# Mutating an antibody Fv against a carrier domain-containing protein

The target is a carrier domain-containing protein from a Bacteroidota bacterium.

Target sequence: MDKREIREFVVGLLKEKLLLFDISGDELNDKFDLVKSGLLDSMAFIDLIAETEEKYEIEIDFEKLADSPGFSTMGGLISFIINA

Starting Fv, with heavy (HC) and light (LC) chains each numbered sequentially: VH: EVQLVESGGGLVQPGGSLRLSCSASGFTLSKAAMHWVRQVPGKGLVWISFTFNTPSKKAYADSVRGRFIISRDNAKNTLYLEMNNLRGEDTAVYYCAREESYSIDWGQGTLVTVSS VL: DIQLTQSPDSLAVSLGERATINCKSSQSLAFTLRDKDPLNWYQQRPGQPPRLLIHWASTRASGVPDRFSGSGFGTDFTLTITSLQAEDVAIYYCQQDDIVRMTFGQGTKLEIK

Backbone model:
């Protein structure tokens, strides 16, 4: 899977929230934490995971994800999508 | 108004099994983040399990993983905790909890006693 | 994993006086995009389930008297109870939500002196 394509898909899913906080998609680098920034709450993040699972026809191990450092960062999320 | 009513607690021998139920009203269970939290009498609150969104989106504390199974029946608006291979350290009041926007609604709790 | 440590473990306070309970998080709970931190305070009276007192560090829940207040940010949070009343005898817990797990402080037992 192409990291650039996955990033564009995730940024696309976040479009309305990014507008609400006046954030450009370019600011969502690998270190940007989608939850600890306050952009997404826990349920919105889990819904985002479910949408990526559907798009790429994968199943992310939710307990393994929750145990990984930086799992809610853009880079962490993309890594889990690629390695699923 | 949101209400959570736990049932199914009781006295069980070590190695035994119980299934707890949490009847929910005032909201749609299938759209809520649901937790089980327990409290050993005289001790603090300890998170046990979580479910939200799809059946595969569930998690467990290390102390119960492999022995406890969280599930729900959306038609009955009911959350379950199946507890297997029970141990003395599982003796506690078990609370059903709904998480909404970083706040928690609690049930009244049901007592599970594991004793020979 | 985020750990919450409360202090003191117990305290005794005279009726009408002030009680102060602290909660320290092992990691900052501050959101870069929001003004309030997602830390909650619960009251648990003997034989009762927990009751939400404060959410978002400083916002009183519906029906909670003005004598309860929360403050703090980042790693350090405080619950203050002024004009202490007999019904305030309880154990108080701070709590934060990880994406999958809840984390609770160990609790602070409040008694009347």
């Amino acid at each position: 899977m192409d990291k650039r394509e996955i990033r564009e898909f995730v940024v696309g899913l976040l479009k309305e929230k990014l507008l609400l906080f006046d954030i450009s998609g370019d600011e969502l680098n690998d270190k940007f934490d989608l939850v600890k920034s306050g952009l997404l709450d826990s349920m919105a993040f889990i819904d985002l995971i479910a949408e990526t699972e559907e798009k790429y026809e994968i199943e992310i191990d939710f307990e393994k994800l929750a145990d990984s450092p930086g799992f809610s960062t853009m880079g962490g999320l993309i890594s889990f999508i690629i390695n699923a | 108004e949101v209400q959570l009513v736990e049932s199914g607690g009781g006295l069980v021998q070590p190695g035994g099994s119980l299934r707890l139920s949490c009847s929910a009203s005032g909201f749609t269970l299938s759209k809520a983040a649901m937790h089980w939290v327990r409290q050993v009498p005289g001790k603090g609150l300890v998170w046990i399990s979580f479910t939200f969104n799809t059946p595969s989106k569930k998690a467990y504390a290390d102390s119960v993983r492999g022995r406890f199974i969280i599930s729900r029946d959306n038609a009955k608006n009911t959350l379950y905790l199946e507890m297997n291979n029970l141990r003395g350290e599982d003796t506690a009041v078990y609370y059903c909890a709904r998480e909404e926007s970083y706040s928690i609604d609690w049930g009244q709790g049901t007592l599970v006693t594991v004793s020979s | 994993d985020i750990q919450l440590t409360q202090s003191p473990d117990s305290l005794a306070v005279s009726l009408g006086e002030r009680a102060t309970i602290n909660c320290k998080s092992s990691q900052s709970l501050a959101f870069t995009l929001r003004d309030k931190d997602p830390l909650n305070w619960y009251q648990q009276r003997p034989g009762q389930p927990p009751r939400l007192l404060i959410h978002w560090a400083s916002t009183r829940a519906s029906g909670v008297p003005d004598r309860f207040s929360g403050s703090g940010f980042g790693t350090d949070f405080t619950l203050t109870i002024t004009s202490l009343q007999a019904e305030d005898v309880a154990i108080y817990y701070c709590q934060q939500d990880d994406i999958v797990r809840m984390t609770f402080g160990q609790g602070t037992k409040l008694e009347i002196k």

Nothing was measured in a lab, so every structure and outcome here is a computed prediction.

## Trial 1: HC F52L + HC K58R

HC Phe52, in CDR-H2, packs against target Met43, Ile46 and Asp47, while HC Lys58 only grazes the target. The binder bearing both mutations is predicted to underperform the running best, the starting design.

HC Leu52 contacts target Ile46 and Phe62 instead, HC Arg58 stays peripheral, and HC Asn53 loses its hydrogen bond to target Asp47. Leucine may cover this helical patch less well than a ring.

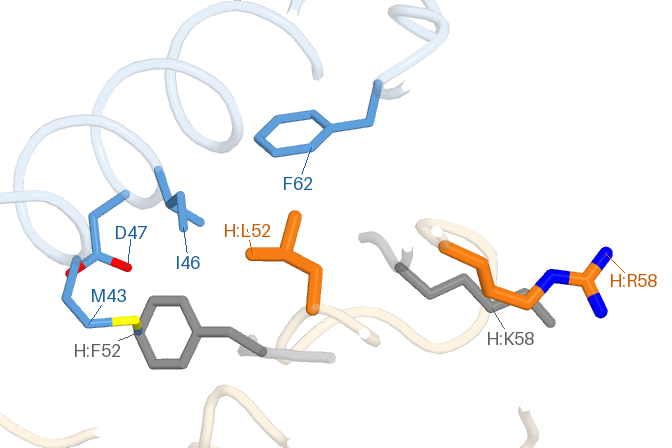
HC F52L + HC K58R beside target Met43, Ile46, Asp47 and Phe62, with old side chains gray, new ones orange and target residues blue. These views use one predicted model apiece and draw its polar contacts as dashes; the description keeps to bonds found in a majority of the models.

## Trial 2: HC F52Y + HC E99H

The same HC Phe52 changes along with HC Glu99, which brushes target Ser42 and Met43 from CDR-H3. The modelled grip stays about as it was, and neither mutation is kept.

HC Tyr52 hydrogen-bonds to target Asp47 and HC His99 packs on target Met43, but HC Asn53 loses its bond. Gains and losses may cancel.

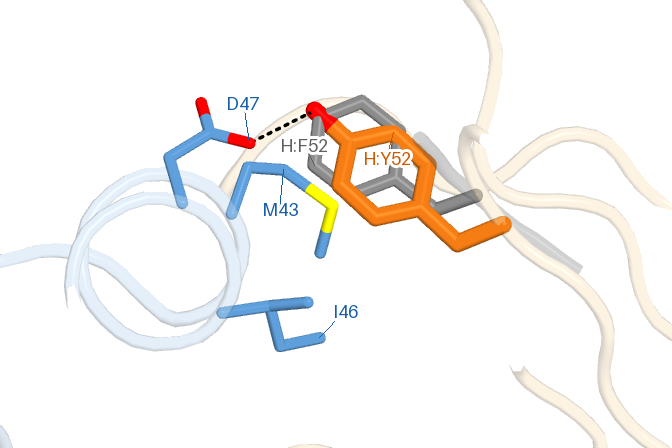
HC F52Y with target Met43, Ile46 and Asp47.

## Trial 3: HC F52M + HC S56D

HC Phe52 is replaced again, now with HC Ser56, which lightly touches target Glu59 and Phe62. If these mutations are applied, binding is expected to go down.

HC Met52 holds target Met43 and Ile46, but both it and HC Asn53 lose touch with target Asp47. HC Asp56 finds no steady partner, and its charge may suit this acidic surface poorly.

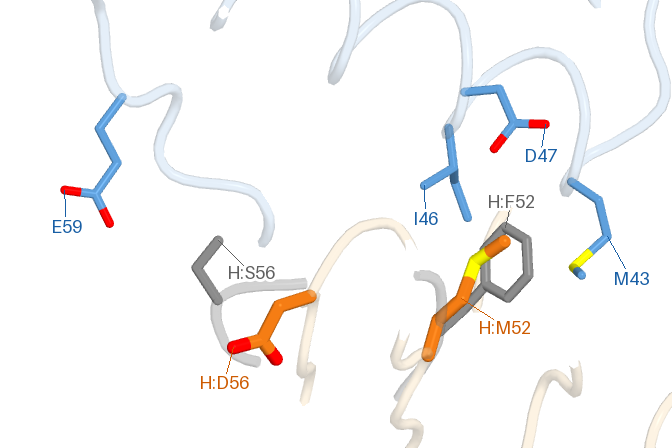
HC F52M + HC S56D with target Met43, Ile46, Asp47 and Glu59.

## Trial 4: HC F52Y + HC T54Q

HC Phe52 lies on the Met43–Asp47 stretch of the target, whereas HC Thr54 has no lasting contact. With these mutations, the predicted association seems to improve, making this the running best.

HC Tyr52 keeps all the ring's packing and hydrogen-bonds to target Asp47, this time without costing HC Asn53 its bond. HC Gln54 skims target Ala50 and Glu53, and HC Arg65 gains a salt bridge to target Asp67. Since tyrosine brought no net gain in trial 2, its partner mutation probably matters.

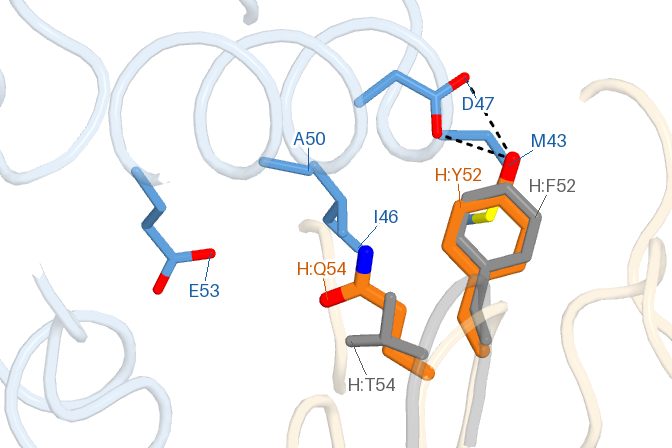
HC F52Y + HC T54Q with target Met43, Ile46, Asp47, Ala50 and Glu53.

## Trial 5: LC D35N + LC I99D

LC Asp35 has no steady contact. LC Ile99, in CDR-L3, packs against target Val35, Ser42 and Phe71, and its backbone also bonds to that serine. The pair is predicted to be detrimental to binding.

LC Asn35 remains idle, and LC Asp99 retains only target Phe71. A carboxylate is probably a poor fit for this largely nonpolar spot.

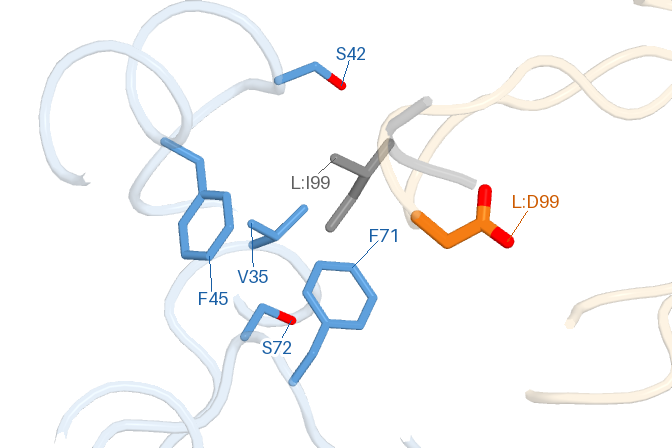
LC I99D with target Val35, Ser42 and Phe71.

## Trial 6: HC Y52W + LC I99L

HC Tyr52 supplies packing and a bond to target Asp47, and LC Ile99 lies against target Val35, Ser42 and Phe71. Checked in silico, the pair looks like a large downgrade.

HC Trp52 still packs but loses the hydrogen bond, while LC Leu99 trades target Val35 for Phe45. HC Arg65 also loses its bridge to target Asp67. Both sites may be sensitive to shape, though either could dominate.

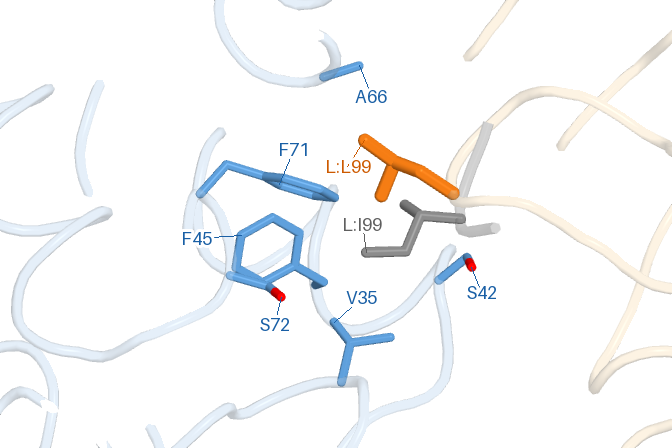
LC I99L with target Val35, Ser42, Phe45 and Phe71.

## Trial 7: HC A33V + LC L33Y

HC Ala33, in CDR-H1, rests on target Met43. LC Leu33, in CDR-L1, nestles among target Phe21, Ile23, Ser37 and Leu39. The binder bearing both mutations is computed to underperform the running best.

HC Val33 hardly reaches target Met43, LC Tyr33 swaps target Leu39 for Phe32, and HC Asn53 loses its bond to target Asp47. The extra bulk may shift how the binder sits.

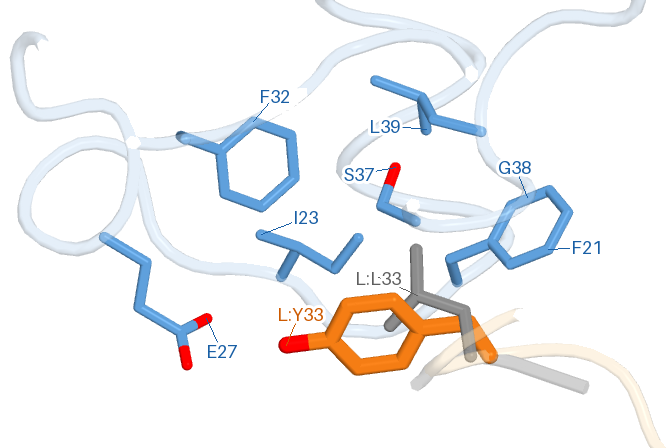
LC L33Y with target Phe21, Ile23, Phe32, Ser37 and Leu39.

## Trial 8: LC F31A + LC T32A

LC Phe31 covers the target's Lys36–Gly38 loop, and LC Thr32 forms a backbone-to-backbone hydrogen bond with target Ser37. The predicted grip is essentially unchanged, and the running best stays.

LC Ala31 only brushes the loop, but LC Ala32 preserves the bond. The backbone probably matters more here than either side chain.

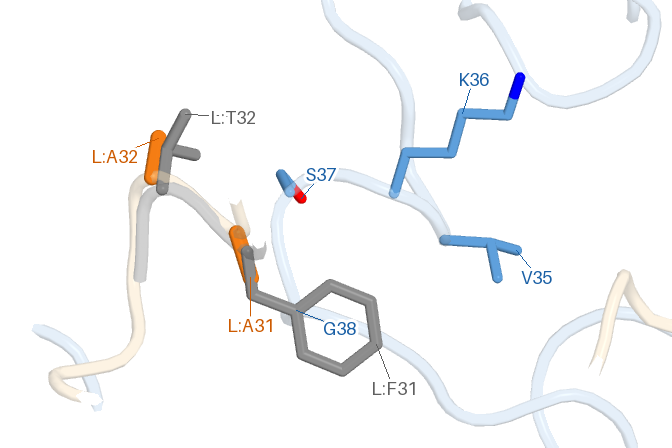
LC F31A + LC T32A with target Lys36, Ser37 and Gly38.

## Trial 9: HC N53K + LC R34Q

HC Asn53 hydrogen-bonds to target Asp47, and LC Arg34 packs on target Gly38 and bonds to its backbone. If these mutations are applied, binding is expected to go up, so both carry forward.

HC Lys53 forms a salt bridge with target Asp47. LC Gln34 keeps the backbone bond and packs on target Phe21. Charge pairing and new packing could both contribute.

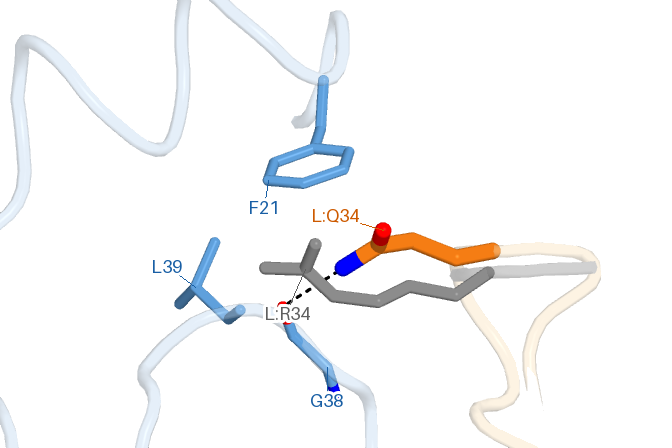
LC R34Q with target Phe21, Gly38 and Leu39.

## Trial 10: HC F50L + HC Y52D

HC Phe50 packs against target Met43, Ile46 and Phe62, beside HC Tyr52 with its bond to target Asp47. With these mutations, the modelled association seems to deteriorate sharply.

HC Leu50 reaches only target Phe62. HC Asp52 keeps only target Ile46 and puts a negative charge near target Asp47, so repulsion plausibly compounds the loss of its ring.

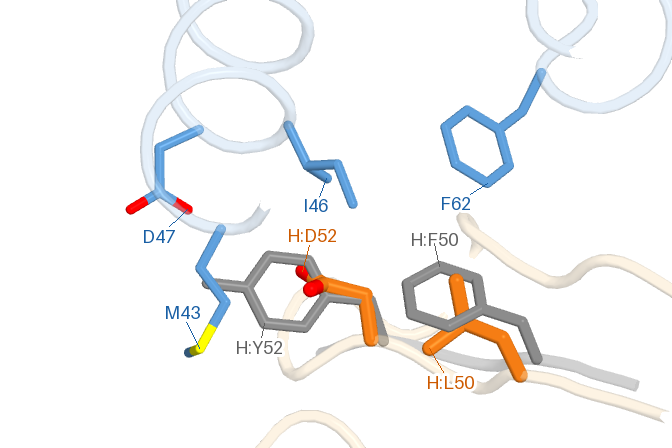
HC F50L + HC Y52D with target Met43, Ile46, Asp47 and Phe62.

## Trial 11: HC A33Y + LC F31P

HC Ala33 touches target Met43, and LC Phe31 now covers target Ser37 and Gly38. Relative to the running best, the pair is likely detrimental to predicted binding.

HC Tyr33 spreads onto target Ser42 and Ile46, LC Pro31 makes only glancing contact, and HC Gln54 loses its packing on target Ala50. Alanine was tolerated at LC 31, which suggests crowding by tyrosine or backbone strain from proline.

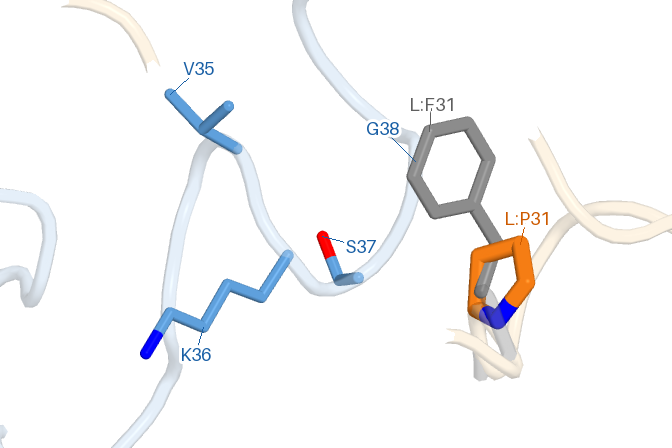
LC F31P with target Lys36, Ser37 and Gly38.

## Trial 12: HC A33L + HC K57R

HC Ala33 meets target Met43, while HC Lys57 lies across target Ile46 and Phe62 and forms a salt bridge with target Glu53. In silico, this pair looks like a downgrade.

Both replacements keep those contacts, leaving the result largely unexplained. Elsewhere, HC Gln54 slips off target Ala50 and HC Tyr102 loses a bond to the backbone of target Ser42.

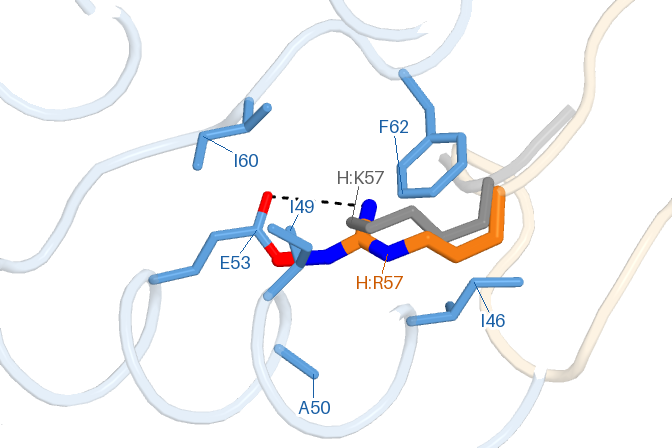
HC K57R with target Ile46, Glu53 and Phe62.

## Trial 13: HC K57W + LC R101Y

HC Lys57 pairs with target Glu53. LC Arg101 pairs with target Asp67 and bonds to the backbone of target Ala66. The binder bearing both mutations is predicted to fall short of the running best.

HC Trp57 adds packing on target Ala50, and LC Tyr101 hydrogen-bonds to target Asp67, but both salt bridges vanish. Neutral rings apparently do not make up for them.

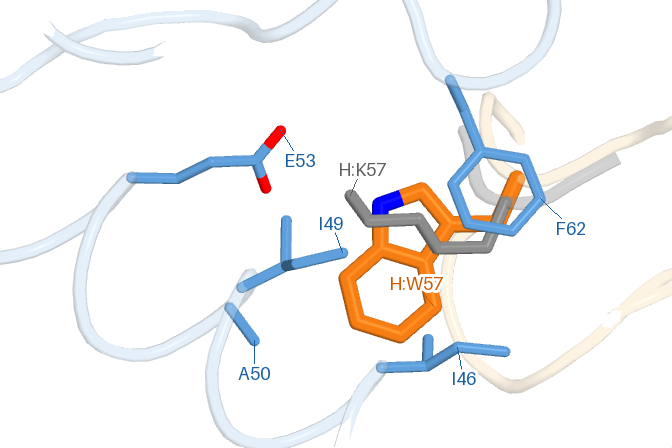
HC K57W with target Ile46, Ala50, Glu53 and Phe62.

## Trial 14: HC Y52R + HC E99I

HC Tyr52 spans target Met43, Ile46 and Asp47, while HC Glu99 just reaches target Met43. The predicted grip loosens greatly.

The complex can no longer be placed with confidence, so contacts offer no explanation. A nearby acid does not necessarily make arginine a good substitute for a ring.

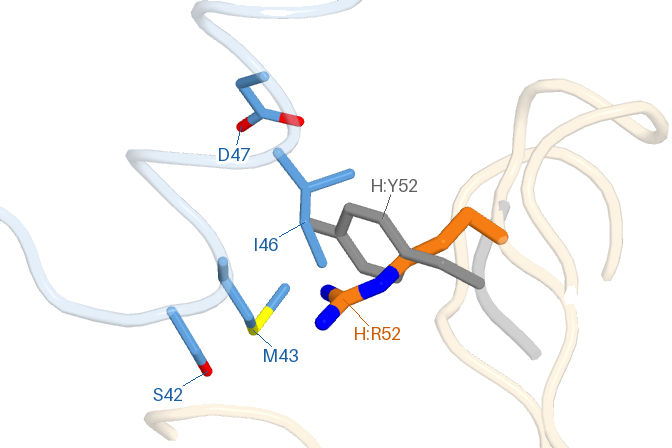
HC Y52R with target Ser42, Met43, Ile46 and Asp47.

## Trial 15: HC F50V + HC S101Y

HC Phe50 packs on target Met43, Ile46 and Phe62, whereas HC Ser101, in CDR-H3, has no stable contact. If these mutations are applied, binding is expected to go up, and both are kept.

HC Val50 loses steady contact, while HC Tyr101 packs on target Asp41. HC Tyr52 moves its hydrogen bond to target Ser42, and HC Gln54 takes over at target Asp47. The smaller valine may permit this rearrangement, but the two effects cannot be separated.

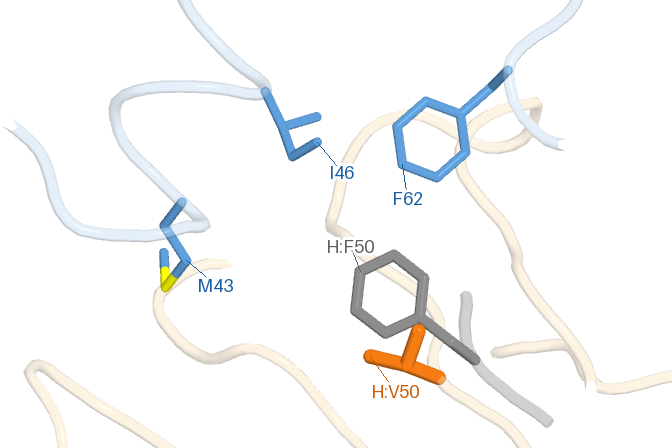
HC F50V with target Met43, Ile46 and Phe62.

## What the predictions favor

The overall best design combines HC F50V + HC F52Y + HC N53K + HC T54Q + HC S101Y + LC R34Q. Its interface is modelled confidently, and it is predicted to bind far better than the start.

Final sequence: VH: EVQLVESGGGLVQPGGSLRLSCSASGFTLSKAAMHWVRQVPGKGLVWISVTYKQPSKKAYADSVRGRFIISRDNAKNTLYLEMNNLRGEDTAVYYCAREEYYSIDWGQGTLVTVSS VL: DIQLTQSPDSLAVSLGERATINCKSSQSLAFTLQDKDPLNWYQQRPGQPPRLLIHWASTRASGVPDRFSGSGFGTDFTLTITSLQAEDVAIYYCQQDDIVRMTFGQGTKLEIK

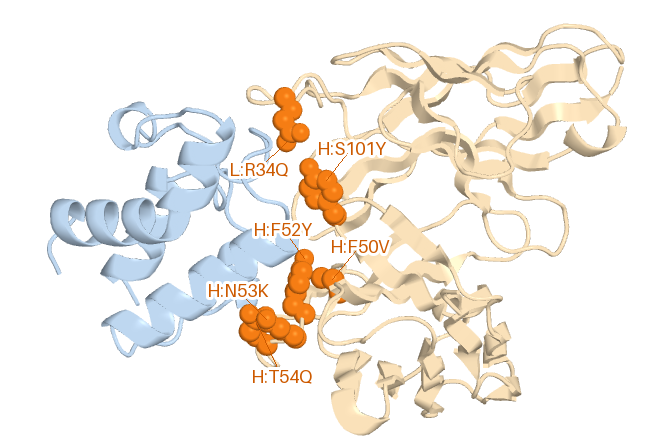
The final complex, with the target pale blue, the binder pale orange and side chains that differ from the start as orange spheres.

Because mutations came in pairs, single-position preferences are inferences. The predictions favor tyrosine at HC 52 over target Ser42, Met43 and Ile46, with lysine at HC 53 and glutamine at HC 54 meeting target Asp47. They favor positive charges at HC Lys57, HC Arg65 and LC Arg101 against target Glu53, Glu63 and Asp67, and tyrosines at HC 101 and 102 against target Asp41.

Along the target's loops, they favor the nonpolar LC Leu33 and LC Ile99, plus hydrogen bonds to the backbone of target Ser37 and Gly38 from LC Thr32, LC Leu33 and LC Gln34. The rings at HC 50 and LC 31 appear dispensable.

The predictions discourage enlarging HC Ala33, replacing LC Ile99, trading salt bridges for aromatics, and putting charged, aliphatic or oversized side chains at HC 52.